# Reworking a nanobody against a stress-response A/B barrel protein

The target is a stress-response A/B barrel domain-containing protein from Verrucomicrobiota, and the sequence used here may be only one domain of it. It is a small fold of helices and strands, with many charged side chains on its surface.

Target sequence: MIHNVYFWLKKEVTAEQRATFESELKLLPKISYLASGAVGKPAATEARPVTDHSFDYSLSLTFKTMAEHVFYQGDCPDHKRFVDKCKPLFEKVIVYDTEELA

The binder is a nanobody, a single antibody domain that usually grips its target through three loops: CDR1, CDR2 and the long CDR3. Residues are numbered sequentially along each chain as shown.

Starting nanobody: QVQLVESGGGLVQAGGSLRLSCAASGFTFPVWRMEWYRQAPGKEREGVARILGNGHGTRYADSVKGRFTISRDNAKNTVYLQMNSLKPEDTAVYYCNVDLKPSPSTLLFYWGQGTQVTVSA

No reliable placement on the target was modelled for this starting design, so its contacts can't be described. Each round below made its edits on the best design so far, called the parent. Nothing was measured in a laboratory: the structures are computed, and each effect was judged by how confident a prediction model was in the interface.

Round 1. The edits were E46→V, in the framework just ahead of CDR2, and L107→Y, late in CDR3. With no dependable pose, neither old residue had contacts to report. The edited design was a far better predicted binder and became the parent. Y107 now shared a backbone-to-backbone hydrogen bond with the target's V93 and packed against the target's V95, while V46 had no steady contact. Tyrosine's large aromatic ring probably suits a greasy neighbor like V95, though the two edits can't be separated.

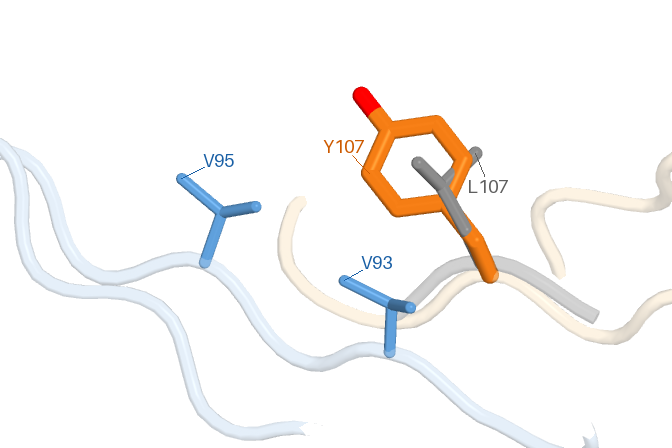
L107→Y on the binder, near V93 and V95 of the target; the old side chain is gray, the new one orange and the target's residues blue. In every panel, a dashed line is a polar contact in that particular model; the text goes by what most predictions agree on, which may be fewer bonds.

Round 2. Three neighbors in CDR3 changed: Y107→R, L108→I and F109→S. In the parent, Y107 held V93 and V95 as just described, and L108 packed on the target's K92. F109 lay against the target's K87, F90, K92 and V93, and its backbone bonded to that of E91. The triple edit underperformed by a wide margin in silico, and the parent stayed. The model could no longer place the binder convincingly. Serine is small and polar, so it probably could not replace the broad contact made by F109's ring.

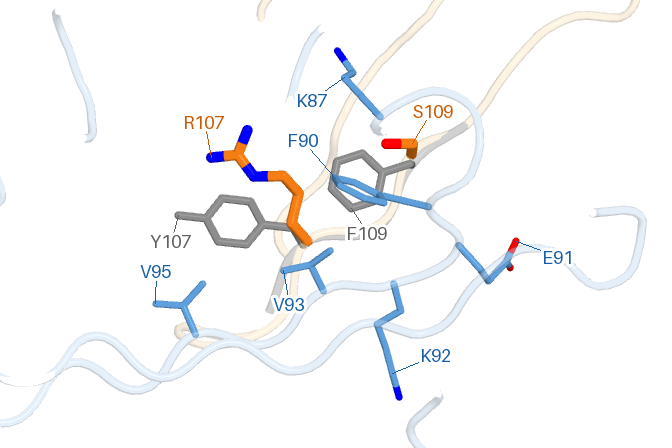
F109→S and Y107→R laid onto the parent's pose, with the target's K87, F90, E91, K92, V93 and V95.

Round 3. This round paired N97→E, at the start of CDR3, with F109→V. N97 had hydrogen-bonded to the target's K87, and F109 had the wide set of contacts listed above. The result was a far poorer predicted binder, so both edits were dropped. No trustworthy pose came back. A glutamate facing a lysine should be favorable by charge, so the likelier problem is valine, which is greasy but much smaller than phenylalanine. The pairing leaves that unproven.

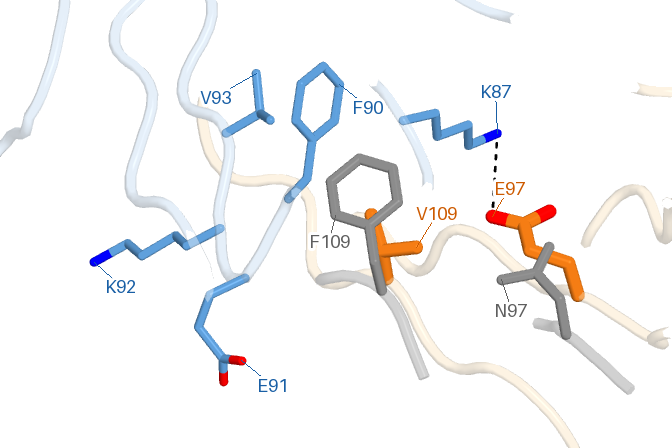
F109→V and N97→E beside the target's K87, F90, E91, K92 and V93.

Round 4. T106→M and L108→K both fell in CDR3, and both old side chains had packed on the target's K92. Together they made a much weaker predicted binder, and the parent was kept. The pose was lost again, leaving no new contacts to read. Lysine at 108 would bring a positive charge toward the positive K92, a plausible source of repulsion, but the part played by methionine is unknown.

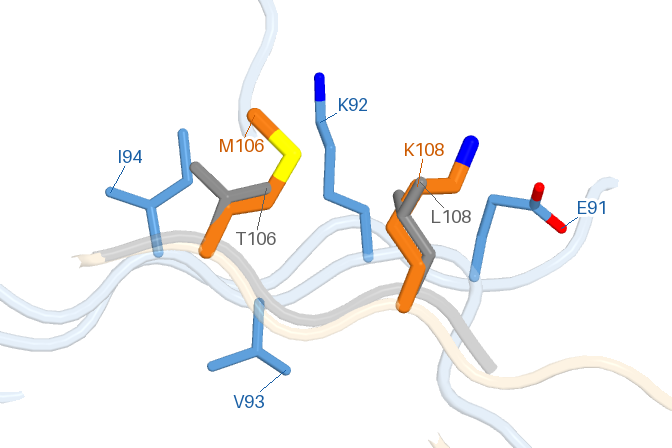
T106→M and L108→K near E91, K92, V93 and I94 of the target.

Round 5. Here D99→Q joined Y107→L, both in CDR3. D99 had formed a salt bridge with the target's K87, and Y107 had its backbone bond to V93 and its packing on V95. The pair underperformed heavily in silico and was discarded. The model gave no dependable placement. Glutamine is polar but uncharged, so it can't form a salt bridge with K87, which may have cost the design some of its hold.

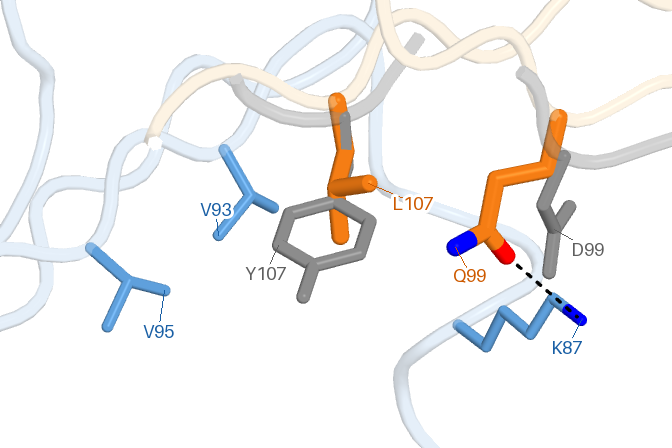
Y107→L and D99→Q with the target's K87, V93 and V95.

Round 6. Three edits came together: F29→E in CDR1, and D99→E and L108→Y in CDR3. F29 had touched nothing steadily, D99 was bridged to the target's K87, and L108 packed on K92. This version outperformed the parent in silico, by a clear but not large step, and all three edits were carried forward. E99 kept the salt bridge and also packed on K87, while Y108 still packed on K92 and E29 made no steady contact. Elsewhere, the binder's R59 gained a hydrogen bond to the backbone of the target's G74, and Y37 lost its contacts with K87. The longer acidic side chain may reach K87 more easily, but no single edit can claim the gain.

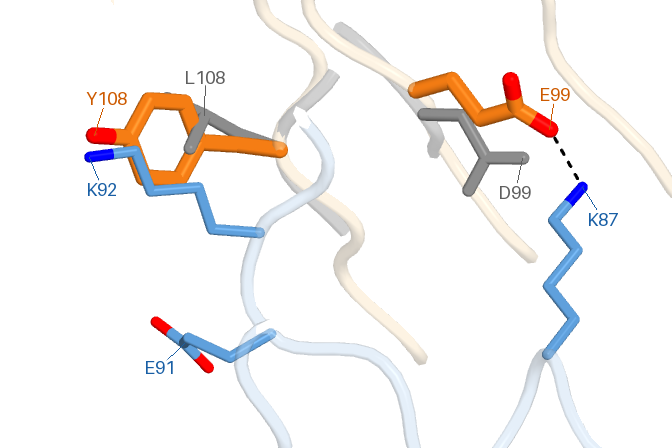
L108→Y and D99→E beside K87, E91 and K92 of the target.

Round 7. The edits were N97→R and F109→W. In the new parent, N97 still hydrogen-bonded to the target's K87, and F109 had added a backbone hydrogen bond to K10 to its earlier contacts. The outcome was a far poorer predicted binder, and the parent stood. Again there was no believable pose. Arginine at 97 would put a positive charge near the positive K87, which probably did not help. Whether tryptophan's larger ring could work at 109 without it remains open.

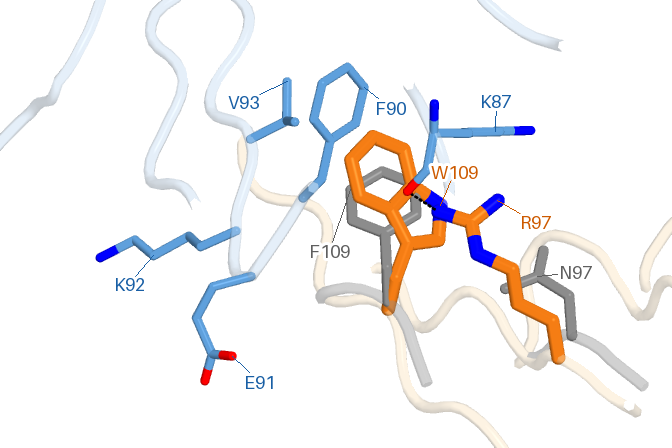
F109→W and N97→R among the target's K87, F90, E91, K92 and V93.

Round 8. N97→E returned, now with T106→D and F109→D. N97 bonded to the target's K87, T106 packed on K92 and I94, and F109 held its broad patch. This trio, too, was a far weaker predicted binder and went no further. The placement fell apart in the model. Aspartate at 109 would replace a greasy ring with a small negative charge close to the negative E91, a likely mismatch, although three simultaneous edits blur the cause.

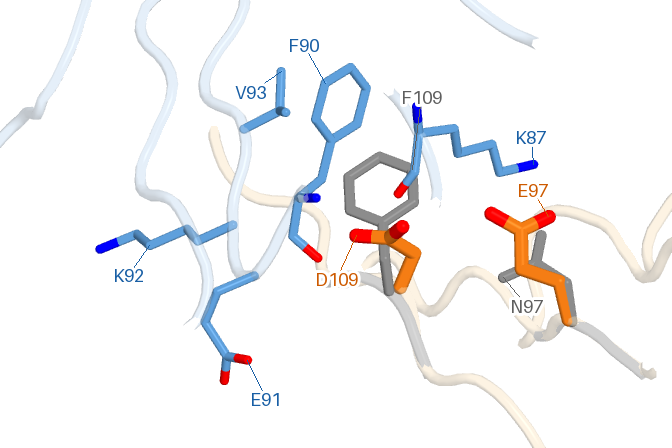
F109→D and N97→E laid onto the parent's pose, with the target's K87, F90, E91, K92 and V93.

Round 9. V48→I, in the framework before CDR2, was combined with N97→T in CDR3. V48 had no steady contact with the target, while N97 hydrogen-bonded to K87. The edited design was a better predicted binder, a plain improvement, and both edits were kept. I48 and T97 made no steady contacts, and E99 lost its packing on K87. In return, the backbone of the binder's G47 gained a hydrogen bond to the target's K80. These mixed contacts don't fully explain the gain; it appears only that N97's bond to K87 was dispensable.

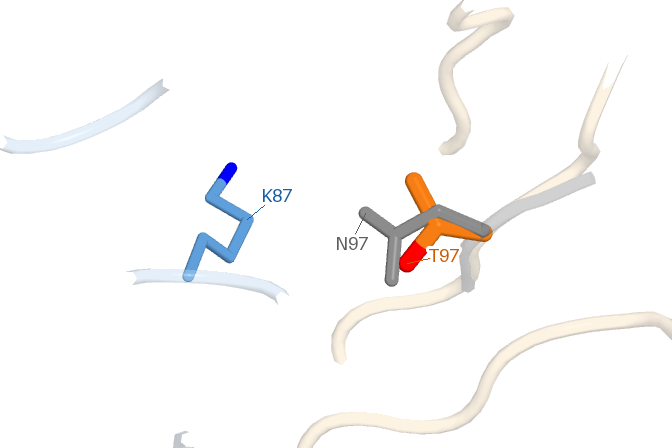
N97→T near K87 of the target.

Round 10. G47→W, in the framework, came with S105→V in CDR3. The backbone of G47 bonded to the target's K80 and D84. S105 shared a backbone-to-backbone bond with V95 and packed on Y96. The pair was a poorer predicted binder, though not drastically so, and the parent was retained. V105 kept the backbone bond and packed on I94, V95 and Y96, but W47 had no steady contact, and R59 lost its links to the target's G74 and D75. Swapping the smallest residue for the bulkiest at 47 may have upset this side of the interface.

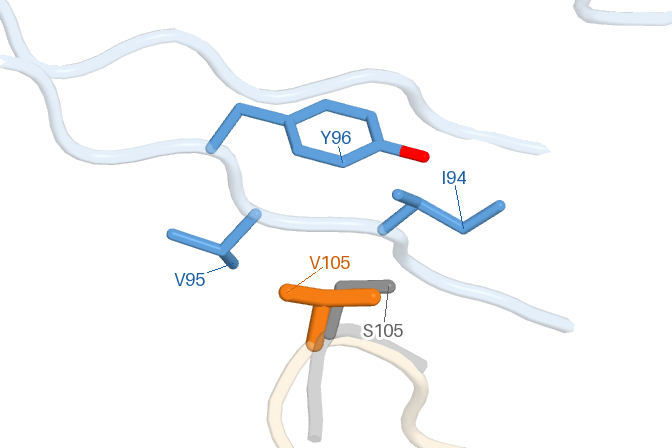
S105→V beside I94, V95 and Y96 of the target.

Round 11. Y108→T and F109→R changed adjacent CDR3 residues. Y108 packed on the target's K92, and F109 covered K87, F90, K92 and V93, with backbone bonds to K10 and E91. The double edit fell far behind the parent in silico and was rejected. The model found no reliable pose. Arginine at 109 would bring positive charge into an area already holding K10, K87 and K92, so repulsion is a reasonable suspicion.

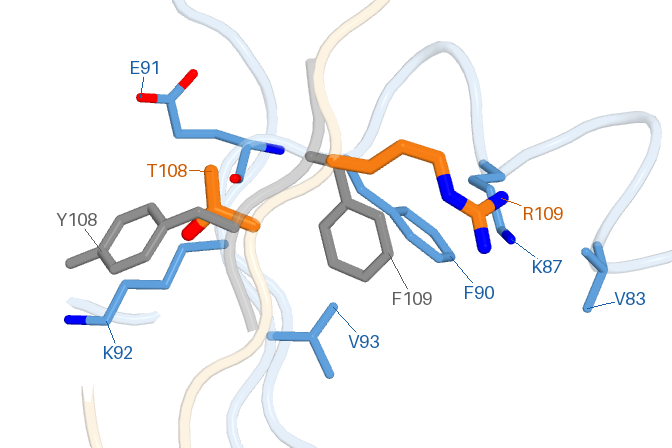
F109→R and Y108→T laid onto the parent's pose, with V83, K87, F90, E91, K92 and V93 of the target.

Round 12. Three CDR3 edits were made: S105→T, T106→R and Y108→N. S105 bonded to V95 and packed on Y96, T106 packed on the target's K92 and I94, and Y108 packed on K92. The combination was a much poorer predicted binder, leaving the parent in place. No secure placement remained. Both T106 and Y108 lay against K92, and replacing them with a positive arginine and a small polar asparagine probably weakened that contact.

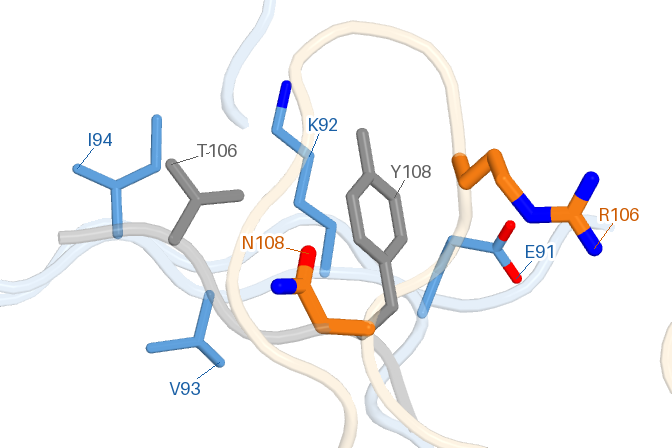
Y108→N and T106→R laid onto the parent's pose, near the target's E91, K92, V93 and I94.

Round 13. S105→F and Y107→Q altered two CDR3 positions whose backbones bond to the target, at V95 and V93 respectively. S105 also packed on Y96, and Y107 on V95. The edited binder underperformed by a large margin in silico, so the parent remained. Its pose could not be trusted. Glutamine is polar and has no ring, so it was probably a weak partner for V95, but bulky F105 could equally have contributed.

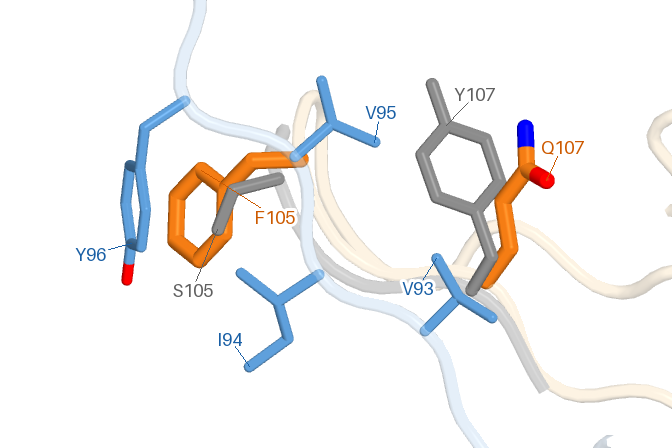
S105→F and Y107→Q with V93, I94, V95 and Y96 of the target.

Round 14. G47→N in the framework was joined by Y107→F in CDR3. G47 supplied backbone bonds to the target's K80 and D84, and Y107 paired with V93 and packed on V95. This was a far poorer predicted binder, and neither edit was kept. This time the pose held: F107 kept the backbone bond to V93 but lost the packing on V95, N47 only grazed D84, and E99 regained packing on K87. Phenylalanine differs from tyrosine only by a missing hydroxyl, so that group may matter, unless the damage came from position 47.

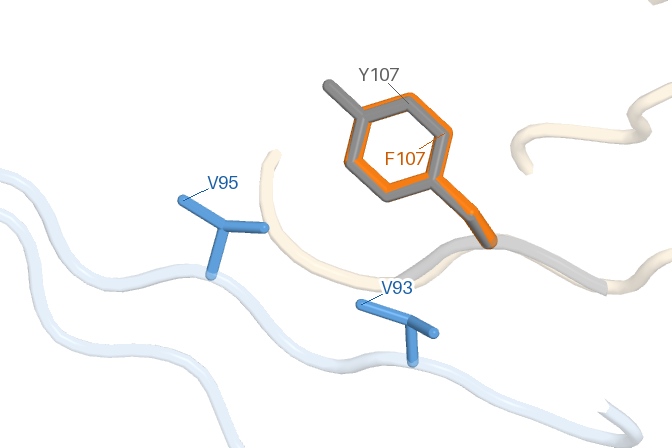
Y107→F near the target's V93 and V95.

Round 15. E29→Y in CDR1 accompanied Y107→L in CDR3. E29 had no steady contact with the target, while Y107 had its usual hold on V93 and V95. The design was a far weaker predicted binder, and the parent carried on. L107 preserved the backbone bond to V93 but not the packing on V95, Y29 touched nothing steadily, and E99 packed on K87. Losing the ring at 107 is the more visible change, although an indirect effect of position 29 can't be excluded.

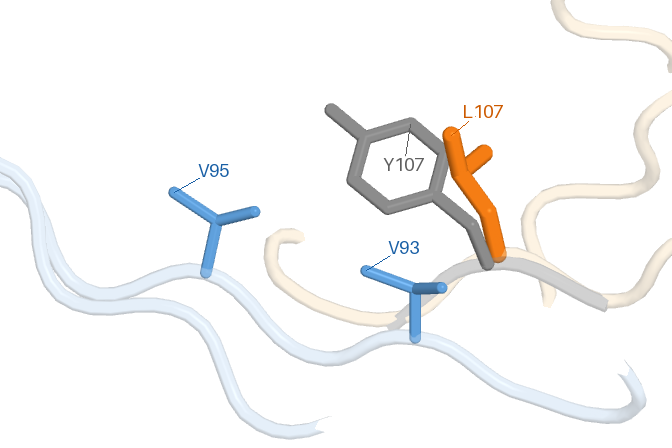
Y107→L beside V93 and V95 of the target.

Round 16. Y107→L came back, this time with E99→D, also in CDR3. E99 was salt-bridged to the target's K87, and Y107 was placed as before. The pair was a poorer predicted binder by a moderate step, and the parent stayed. D99 kept the salt bridge, and L107 again held V93 through its backbone without packing on V95. As aspartate carries the same charge as glutamate, the missing ring at 107 seems the likelier weakness.

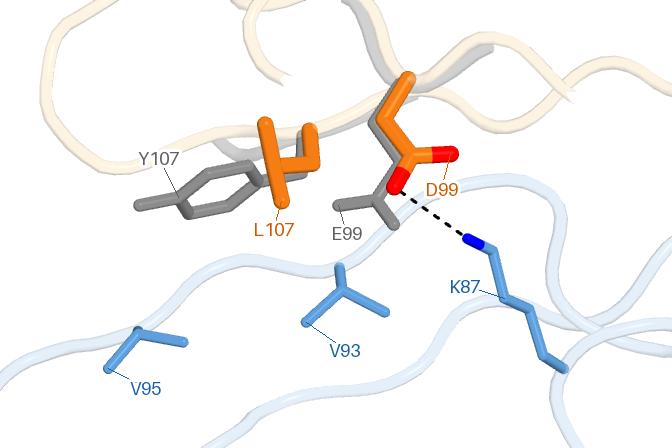
Y107→L and E99→D with the target's K87, V93 and V95.

Round 17. S105→K, Y107→F and F109→N changed three alternating CDR3 residues. Their backbones bonded to the target's V95, V93 and E91 in turn, and their side chains packed on Y96, on V95 and across the K87, F90, K92 and V93 patch. The triple edit was a far poorer predicted binder and was set aside. The model no longer offered a credible pose. Asparagine at 109 is small and polar, so it probably could not fill in for phenylalanine, though the other two edits also touched the core of the contact.

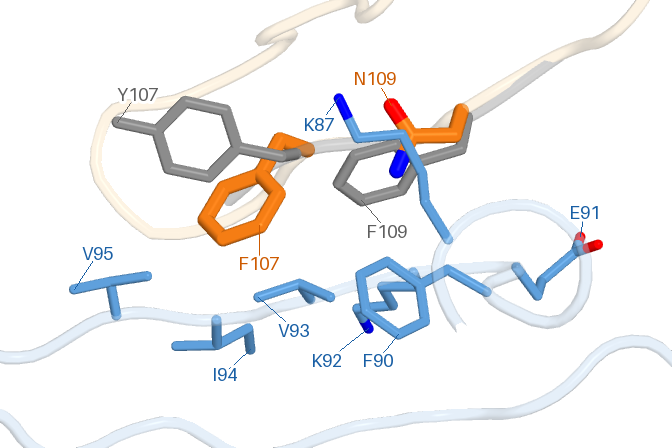
F109→N and Y107→F laid onto the parent's pose, near the target's K87, F90, E91, K92, V93, I94 and V95.

Round 18. V46→P in the framework was paired with Y107→W in CDR3. V46 packed on the target's D84, and Y107 held V93 and V95. Once more the result was far behind the parent in silico, and the edits were dropped. W107 kept both of the tyrosine's contacts, and new ones appeared around E91 and K92. However, P46 lost D84, G47 lost its backbone bonds to K80 and D84, and R59 lost its bond to G74. Proline restricts the backbone, which may have disturbed neighboring G47.

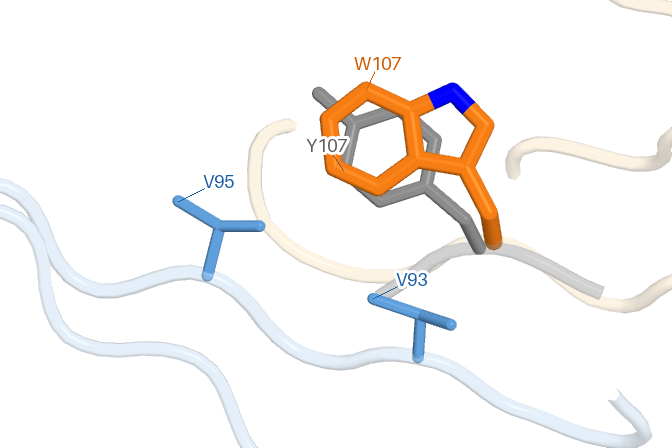
Y107→W near V93 and V95 of the target.

Round 19. The edits were V46→Q in the framework and Y108→E in CDR3. V46 packed on the target's D84, and Y108 on K92. The pair was a much weaker predicted binder, so the parent was left unchanged. Q46 and E108 made only marginal contact, the latter with E91 and K92, while E99 packed on K87. Glutamate could attract K92, but E91 beside it carries the same negative charge, which may have offset any benefit.

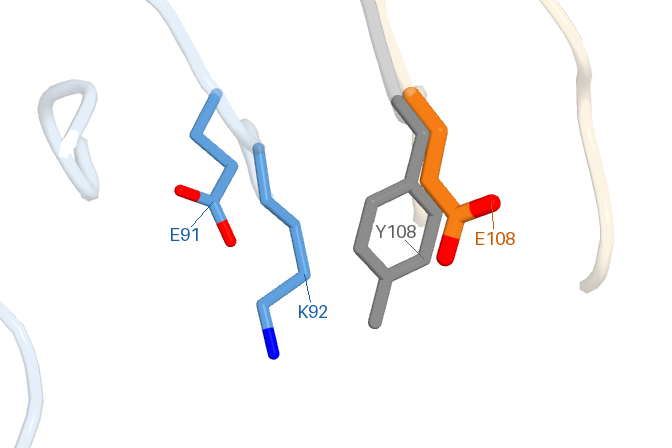
Y108→E beside E91 and K92 of the target.

The overall best was therefore the design from round 9, a far better predicted binder than the start. It carries F29→E, E46→V, V48→I, N97→T, D99→E, L107→Y and L108→Y.

Final nanobody: QVQLVESGGGLVQAGGSLRLSCAASGFTEPVWRMEWYRQAPGKERVGIARILGNGHGTRYADSVKGRFTISRDNAKNTVYLQMNSLKPEDTAVYYCTVELKPSPSTYYFYWGQGTQVTVSA

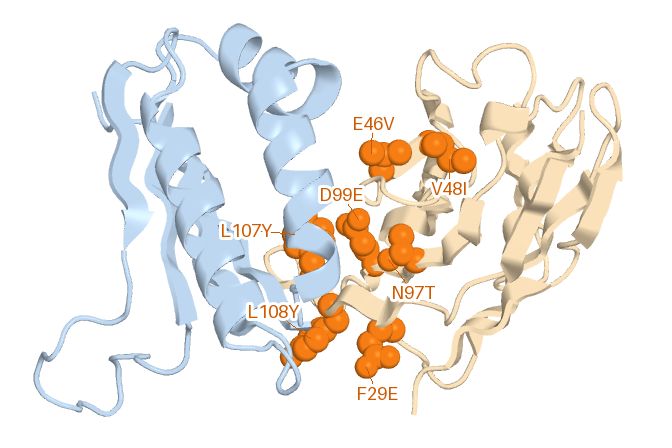
The whole final complex, with the target pale blue, the binder pale orange and the side chains that differ from the start shown as orange spheres.

## What this target wants from a binder

The predictions favor a CDR3 that lies along the target's strand from E91 to Y96. Binder residues 105, 107 and 109 share backbone bonds with V95, V93 and E91, so this stretch needs side chains that leave that pairing intact.

At 109, phenylalanine covers a mixed patch of greasy residues and lysines. Every replacement tried there (S, V, W, D, R and N) came out far worse, always alongside other edits. At 107, tyrosine is favored: R, L, Q, F and W all accompanied losses, and keeping the backbone bond was not enough. At 108, tyrosine packing on K92 is the safest choice, since T, N and E each appeared in failed combinations. Threonine at 106 and serine at 105 are also best kept, although valine at 105 gained packing in a round that may have been spoiled by position 47.

K87 favors an acidic partner. Glutamate at 99 provides one, aspartate can also form the bridge, and the binder's E35 adds a second. Position 97 tolerated threonine, so its bond to K87 seems optional.

Outside CDR3, the predictions favor valine at 46, against D84, and glycine at 47, whose backbone reaches K80 and D84. R59 complements D75 and E44 complements K85, though neither was varied.

What to avoid, with the caution that edits always came in groups, is extra positive charge near K87 and K92, small or polar replacements for the aromatic residues at 107 to 109, and changes at 46 and 47 that disturb the framework's contacts.